# Fitting an antibody to an Arc-like domain

Our target is an Arc-like DNA binding domain-containing protein from an unclassified Sulfitobacter, and the sequence may cover just one domain of it. The site we will look at takes in helical surface in its C-terminal half and loop residues at its N-terminus.

Here is the target: MMEVEVRTKKKQLQLRLPPDLKSWIEEQAEANAASQNSEIVRAIRERMQRESIETIRAEANAIQAHADALEAEGMGE

And here is the starting antibody Fv: VH: EVQLVESGGGLVQPGGSLRLSCAASGFSISDYYIHWVRQAPGKGLEWVASISLKWDSTYYADSVKGRFTISADTSKNTAYLQMNSLRAEDTAVYYCARSHPKAPSIFLYWGQGTLVTVSS VL: DIQMTQSPSSLSASVGDRVTITCRASQSILNNLAWYQQKPGKAPKLLIYSASILLSGVPSRFSGSRSGTDFTLTISSLQPEDFATYYCQQTYDYPITFGQGTKVEIK

In silico complex, binder last:
Amino acid sequence: MMEVEVRTKKKQLQLRLPPDLKSWIEEQAEANAASQNSEIVRAIRERMQRESIETIRAEANAIQAHADALEAEGMGE
Amino acid sequence: EVQLVESGGGLVQPGGSLRLSCAASGFSISDYYIHWVRQAPGKGLEWVASISLKWDSTYYADSVKGRFTISADTSKNTAYLQMNSLRAEDTAVYYCARSHPKAPSIFLYWGQGTLVTVSS
Amino acid sequence: DIQMTQSPSSLSASVGDRVTITCRASQSILNNLAWYQQKPGKAPKLLIYSASILLSGVPSRFSGSRSGTDFTLTISSLQPEDFATYYCQQTYDYPITFGQGTKVEIK
């Protein structure tokens, strides 16, 4: 298998926003001195972050359980 | 068990090239972000590059754009950092790290690092 | 780009002291802030994510808080194993950026 080099190009999508959402994002962009695109990206990141809390907790619990198992076998860190 | 093991570090002259490897085990690199974070001797942490095969995305720090290329080989479950036009300020320990797609900038798993020294 | 300004650069403290490390973001990042601990010759270790959520397995003497763009890592009663360098990292946007670090030394 040859090495794969992946170069990111920003991917585009066209949005059809309800008028109230469009107005709201315009207000956020103005309030934050940012573009509308930047505000939409921020909103998506915020939702992703909120959904990530349990995911990170589960991963951390797995790391801790593995560390505890190694310590119980006398191999701990 | 999730592990990341870096390799390929060494001594190289300014202007030279080097390729680092991050061999992953316990997960498929197709499903996660892989990052390179470096630390110059006695200095802080500096993010270098990120790749997500799931999202077909790569990201680079301005200090390395055009010189470094992050890539991956899914058949070897390994990510790479191709470093060209190396400079003395690229001297650092290079860590690879994994993040979950739902938390792409939170680095829970790290390798132990590989040293790159750029010196005449 | 989001700059993270961390203070102090270093501090000396005794076992049992309350230690406070501050990190300031150059713009709003909401709660998108992580704290790492790094000991010499080792990779960083995640302690706190989302500004205040303690990672499972991290001792409860560690805590994180936010006030606007100011973030604080507190160690309520410093232990011998806590002598290390601590980094904040914003998790909000590219480029990913870290504070310059705070070295916590004995004495």

Every structure and every effect on binding comes from computation, and none has been measured. H: and L: mark the antibody's heavy and light chains, each numbered sequentially, while residues without a prefix belong to the target. We compare each mutant with the template, the best design up to that point.

## CDR-H3 and CDR-L1

We begin with H:H100N/H:Y109F/L:N31G, two mutations in CDR-H3 and one in CDR-L1. The starting antibody has no reliable pose, so we cannot say what the old residues touched. The trio is predicted to boost binding and becomes our template. H:N100 rests on T55 and hydrogen-bonds to E59, H:F109 packs against I63, and the L:G31 backbone hydrogen-bonds to Q49. Amide to carboxylate and ring to aliphatic side chain are sensible pairings, but we cannot divide the credit.

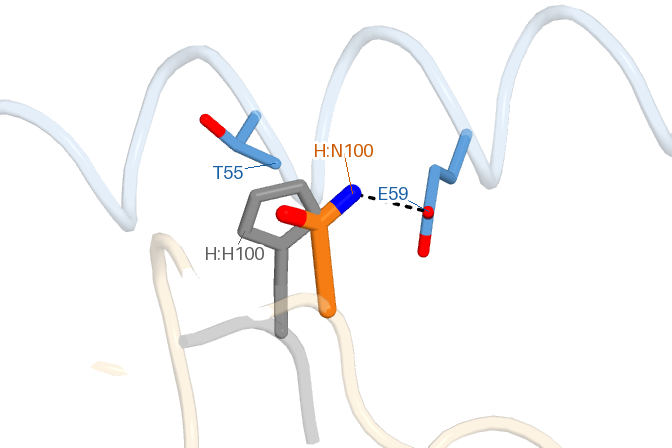
H:H100N beside T55 and E59, with the old side chain gray, the new one orange and target residues blue. In every panel, a dashed line is a polar contact in that particular model; some don't hold up in repeat predictions, and the text doesn't count them.

Now take H:L108F, where the CDR-H3 leucine lies against E59 and I63. This is predicted to diminish binding sharply. The model can no longer place the antibody with confidence, perhaps because a rigid ring is too bulky here.

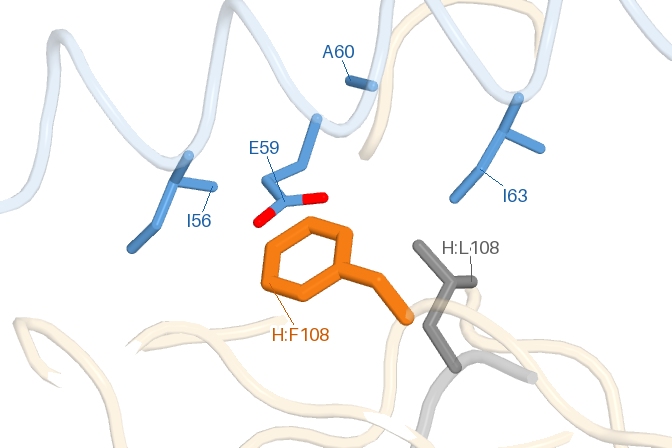
H:L108F with I56, E59, A60 and I63.

L:L30G strips away a CDR-L1 side chain that leans on R42 and E46. Predicted binding hardly moves, and we keep the template. Glycine makes no lasting contact, so the leucine's packing on these charged residues seems to be worth little.

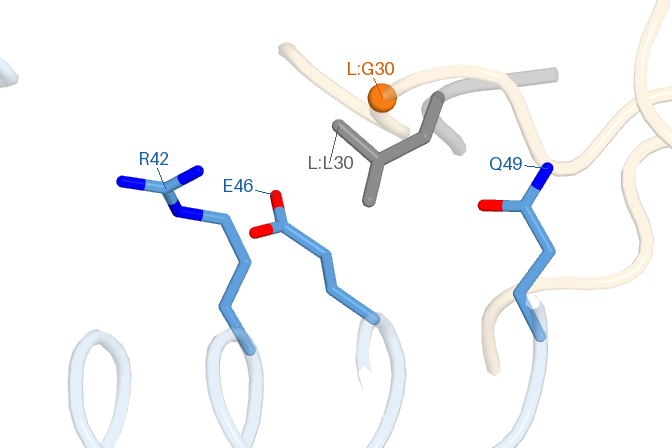
L:L30G with R42, E46 and Q49.

In H:Y32N/L:N32L/L:D93E, the outgoing tyrosine grazes E59, the asparagine packs on Q49, and the aspartate packs on R45 and forms a salt bridge with it. Again, no real change in binding is predicted. H:N32 loses touch, L:L32 still meets Q49, and L:E93 only brushes R45. Apparently that salt bridge is dispensable, unless the mutations offset one another.

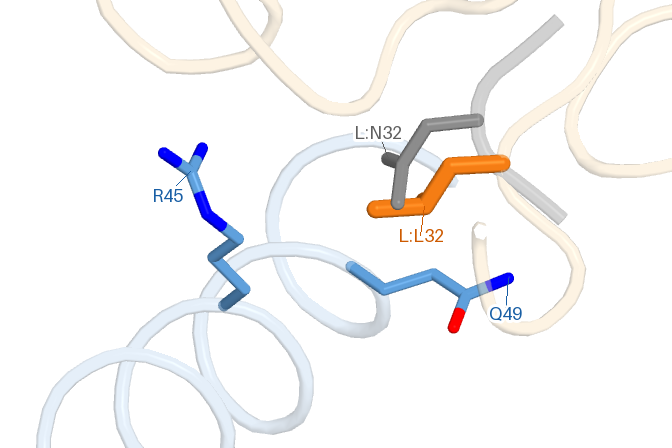
L:N32L with R45 and Q49.

Back in CDR-H3, H:N100K/H:K102S replaces two residues that rest on T55, including the asparagine bonded to E59. The pair is predicted to diminish binding severely, and no dependable pose remains. You might expect lysine to suit E59, but it may be too long for this spot, or serine too short to cover T55.

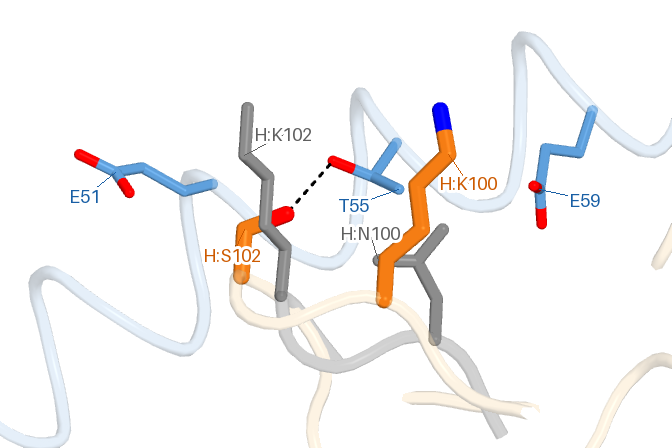
H:N100K/H:K102S with E51, T55 and E59.

H:T58I/L:G31N changes a CDR-H2 threonine with no stable contact, along with the glycine whose backbone bonds to Q49. Binding is predicted to stay about level. H:I58 reaches V4 while L:N31 merely skims Q49, so a small gain could be cancelling a small loss.

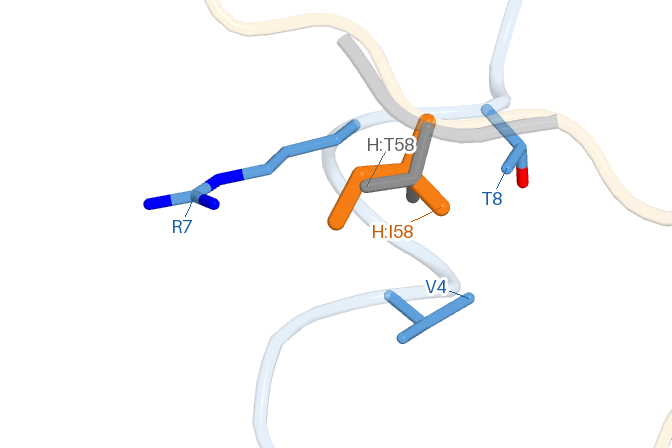
H:T58I with V4, R7 and T8, the old binder overlaid on the new pose.

L:G31S alters that same glycine, with its bond to Q49, on its own. The prediction is essentially unchanged. Serine also just skims Q49, which suggests the backbone bond adds little. The first mutant remains our template.

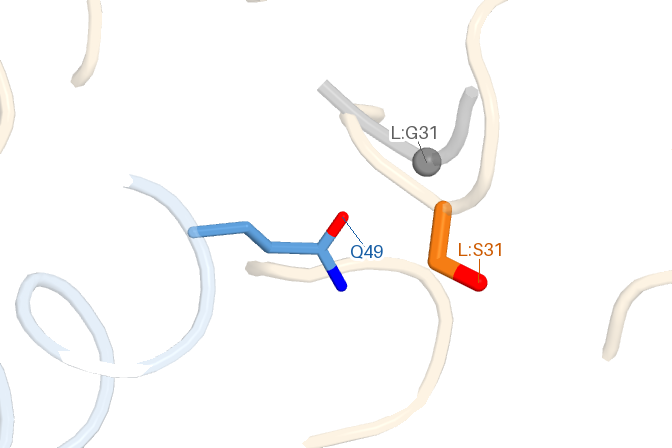
L:G31S beside Q49.

## CDR-H3 and CDR-L2 along the helix

We return to the leucine on E59 and I63 with H:L108T. This single mutation is predicted to boost binding, and we carry it forward. Threonine keeps I63, H:F109 gains A62 and H66, and the H:V2 backbone bonds to H66. Meanwhile L:Y49 loses a hydrogen bond to the I53 backbone, and L:S56 gives up its hold on A60 and N61. Taking phenylalanine, leucine and threonine together, we can infer that a smaller side chain lets the heavy chain settle against the helix.

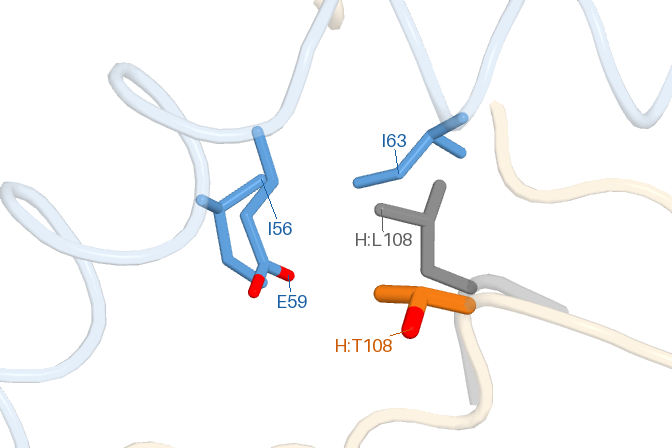
H:L108T with I56, E59 and I63, the old binder overlaid on the new pose.

Next comes H:K102R/L:S50I/L:I53Y. The lysine lies on T55, and both CDR-L2 residues touch the target's I53. Here too the mutant is predicted to boost binding, making it the new template. H:R102 keeps T55, forms a salt bridge with E51 and bonds to S52 through its backbone. L:I50 spreads over Q49, S52 and I53, and L:Y53 spans I53 and R57. Charge pairing and fuller burial of the target's isoleucine could both contribute.

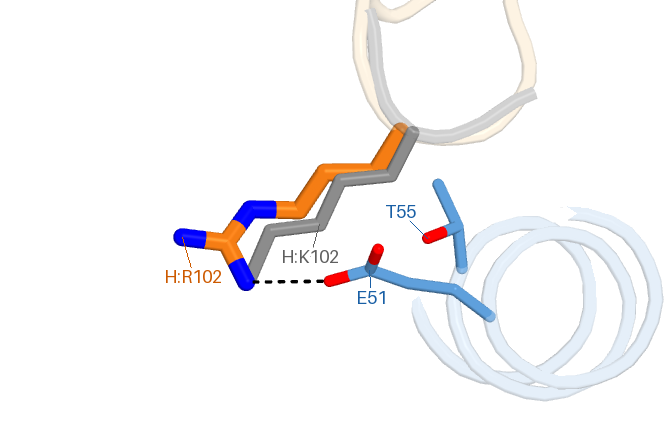
H:K102R with E51 and T55.

L:Y49L/L:Y53G/L:Y92H exchanges three tyrosines. Framework residue L:Y49 covers I53 and I56, L:Y53 covers I53 and R57, and L:Y92 in CDR-L3 packs on R45 and bonds to it through the backbone. The set is predicted to diminish binding drastically, leaving no trustworthy pose. Uncovering the helix's isoleucines is a plausible cause, though we cannot single out one tyrosine.

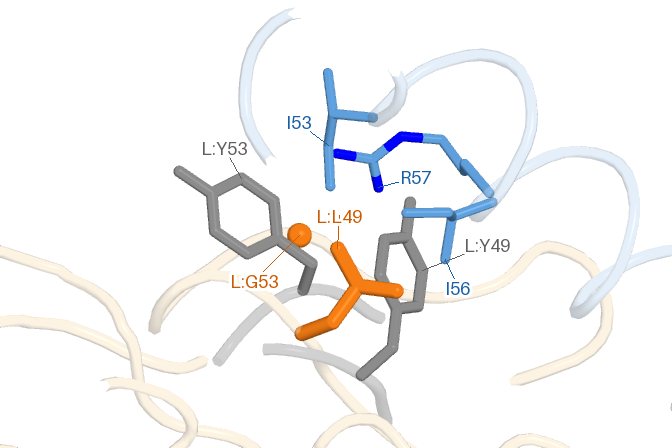
L:Y49L/L:Y53G with I53, I56 and R57.

## CDR-L3, CDR-H2 and the target's N-terminus

With L:Y94R/L:P95W we change two CDR-L3 residues that have no steady contact. They are predicted to boost binding, so both join the template. L:R94 only grazes M48, but L:W95 packs along E5, V6 and R7, with a backbone hydrogen bond to R7.

The pose also shifts. H:I51 and H:D56 meet M2, and H:D56 pairs backbone to backbone with E3. Some helix contacts go, including H:V2 with H66, the H:R102 backbone pairing with S52, and H:A103 with T55. The broad indole probably gives the N-terminal loop a surface to lie on, although we never see that mutation alone.

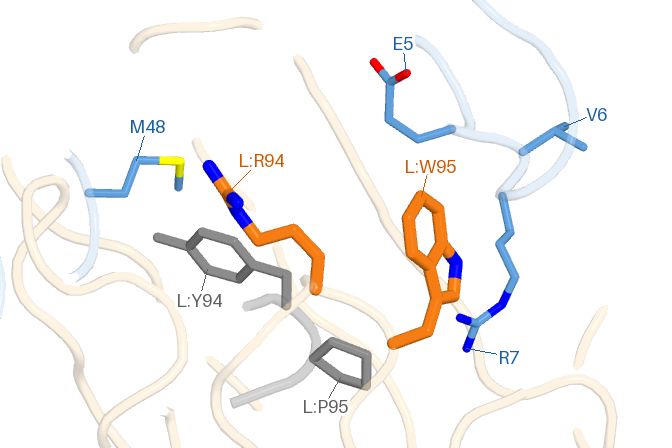
L:Y94R/L:P95W with E5, V6, R7 and M48.

H:D56P replaces the CDR-H2 aspartate that now packs on M2 and pairs with the E3 backbone. Its predicted effect on binding is negligible, and the template stands. Proline keeps M2 but, lacking an amide hydrogen, loses the pairing. H:S57 also loses its bond to E5, while new packing of H:P104 on M48 may compensate.

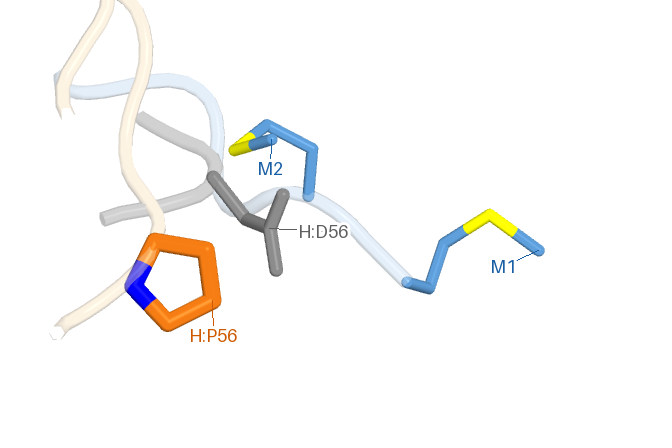
H:D56P with M1 and M2.

H:D56N/L:Y49R/L:S56W changes that same aspartate, the tyrosine over I53 and I56, and a CDR-L2 serine that just reaches A60. This combination is predicted to diminish binding greatly. Yet H:N56 keeps the old contacts and adds a bond to the M1 backbone. L:R49 bonds to the I53 backbone and packs on I56 and R57, while L:W56 only brushes A60, N61 and Q64. The contacts don't readily explain the drop, though arginine beside R57 may bring repulsion.

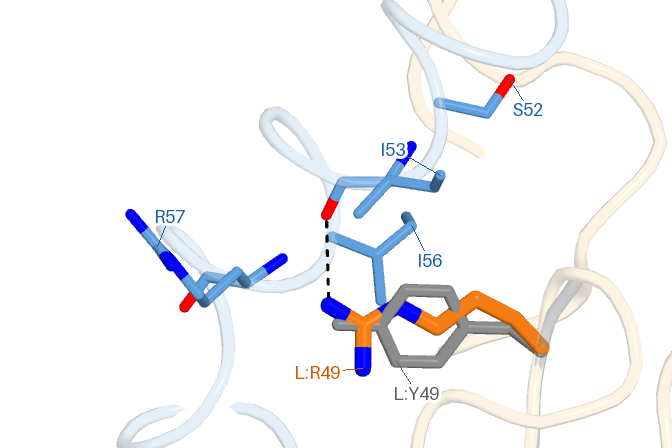
L:Y49R with S52, I53, I56 and R57, the old binder overlaid on the new pose.

Now consider H:I29V/H:D56N, which pairs the same mutation at M2 and E3 with one at a CDR-H1 isoleucine that makes no lasting contact. The mutant is predicted to boost binding and takes over as template. H:V29 stays off the target, and H:N56 again bonds to the M1 backbone. H:V2, H:A103 and H:T108 recover contacts with H66, T55 and I63, respectively. A neutral amide plausibly suits this acidic loop better than aspartate, though the valine could act indirectly. The previous drop now looks more likely to come from the light chain mutations.

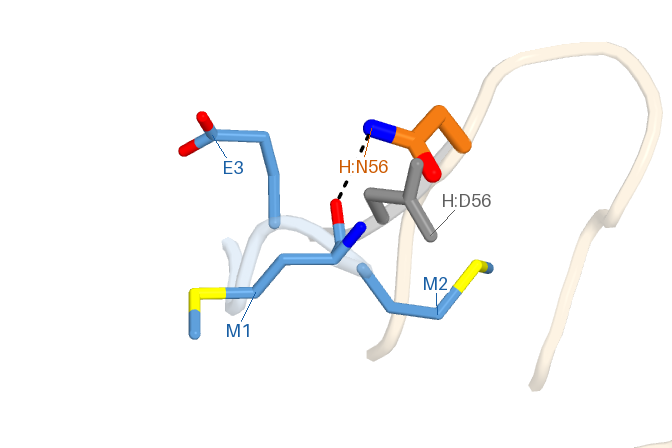
H:D56N with M1, M2 and E3.

In H:L53E/H:T58K/L:Y49W, the old leucine and threonine both pack on M2, and the tyrosine covers I53 and I56. The threonine also pairs with the E3 and E5 backbone and makes a further hydrogen bond to the E3 backbone. This mutant is predicted to diminish binding. H:E53 barely reaches M2, and H:K58 adds V4 and keeps the pairing but loses that further bond. L:W49 keeps both isoleucines, adding R57 and a bond to the S52 backbone. Placing charges around a hydrophobic methionine is one likely cost.

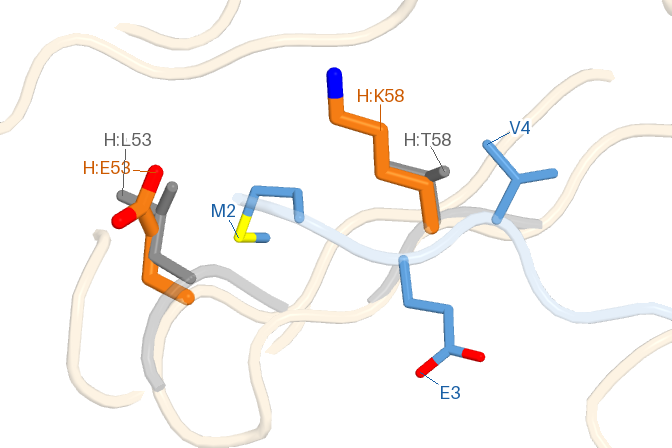
H:L53E/H:T58K with M2, E3 and V4.

H:N56D/L:W95P restores two starting residues, replacing the asparagine on M1, M2 and E3 and the tryptophan on E5, V6 and R7. Together they are predicted to diminish binding steeply. H:D56 only grazes K11, proline makes no stable contact, H:I51 and H:L53 leave M2, and H:S57 loses its bond to E5. An earlier template held this loop with aspartate in place, so we suspect mainly the missing tryptophan.

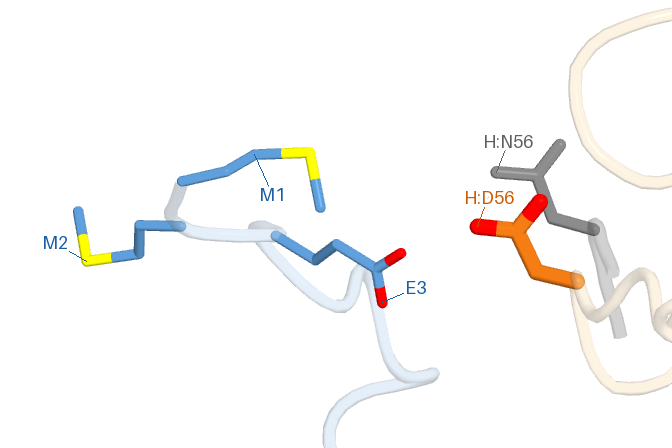
H:N56D with M1, M2 and E3.

H:T58Y/H:N100Y puts rings in place of the threonine on M2, E3 and E5 and the asparagine on T55 and E59. It is predicted to diminish binding by a wide margin. H:Y58 keeps the backbone pairing and packs on M2, E3 and V4, but H:I51 and H:L53 lose M2. H:Y100 lies on I56 and E59 without the hydrogen bond. Either ring may be crowding a spot suited to a small polar residue.

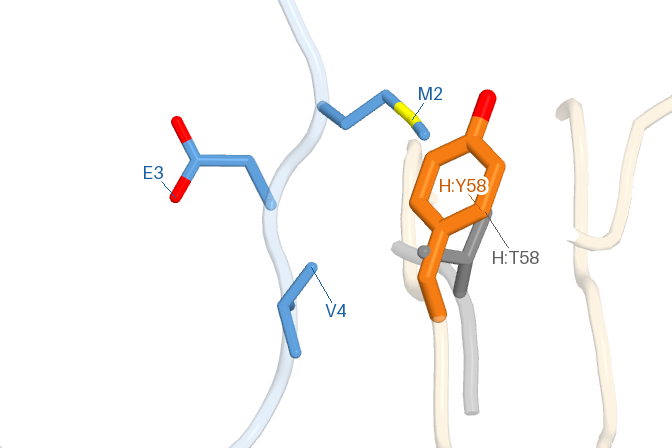
H:T58Y with M2, E3 and V4.

## What the target wants

Our best design is the template that emerged from H:I29V/H:D56N. It has a confidently modelled interface and is predicted to bind far better than the start. It carries H:I29V/H:D56N/H:H100N/H:K102R/H:L108T/H:Y109F and L:N31G/L:S50I/L:I53Y/L:Y94R/L:P95W.

Its sequence is: VH: EVQLVESGGGLVQPGGSLRLSCAASGFSVSDYYIHWVRQAPGKGLEWVASISLKWNSTYYADSVKGRFTISADTSKNTAYLQMNSLRAEDTAVYYCARSNPRAPSIFTFWGQGTLVTVSS VL: DIQMTQSPSSLSASVGDRVTITCRASQSILGNLAWYQQKPGKAPKLLIYIASYLLSGVPSRFSGSRSGTDFTLTISSLQPEDFATYYCQQTYDRWITFGQGTKVEIK

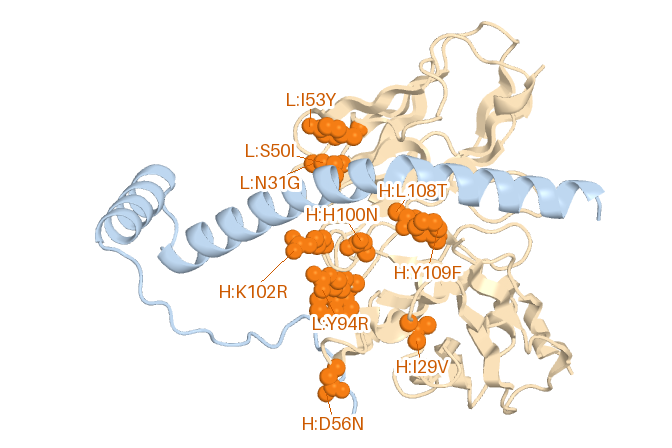
The whole final complex, with the target pale blue, the binder pale orange and side chains that differ from the start as orange spheres.

The predictions favor holding the helix and the N-terminal loop together. On the helix, they favor hydrophobic and aromatic cover for I53 and I56, from L:Y49, L:I50 and L:Y53. Around I63, they favor compact H:T108 beside aromatic H:F109. The acidic residues pair with a short amide, H:N100 for E59, and a long cation, H:R102 for E51.

On the loop, they favor the broad ring of L:W95 along E5 to R7, hydrophobic H:I51 and H:L53 against M2, and small neutral H:N56 and H:T58 pairing with the backbone. The CDR-L1 positions we varied appear tolerant.

The clearest thing to avoid is a bulky ring at H:108. With less certainty, since these mutations came in groups, the predictions also disfavor long or bulky residues at H:100, charges around M2, arginine at L:49, and stripping away the light chain's contacting tyrosines or L:W95.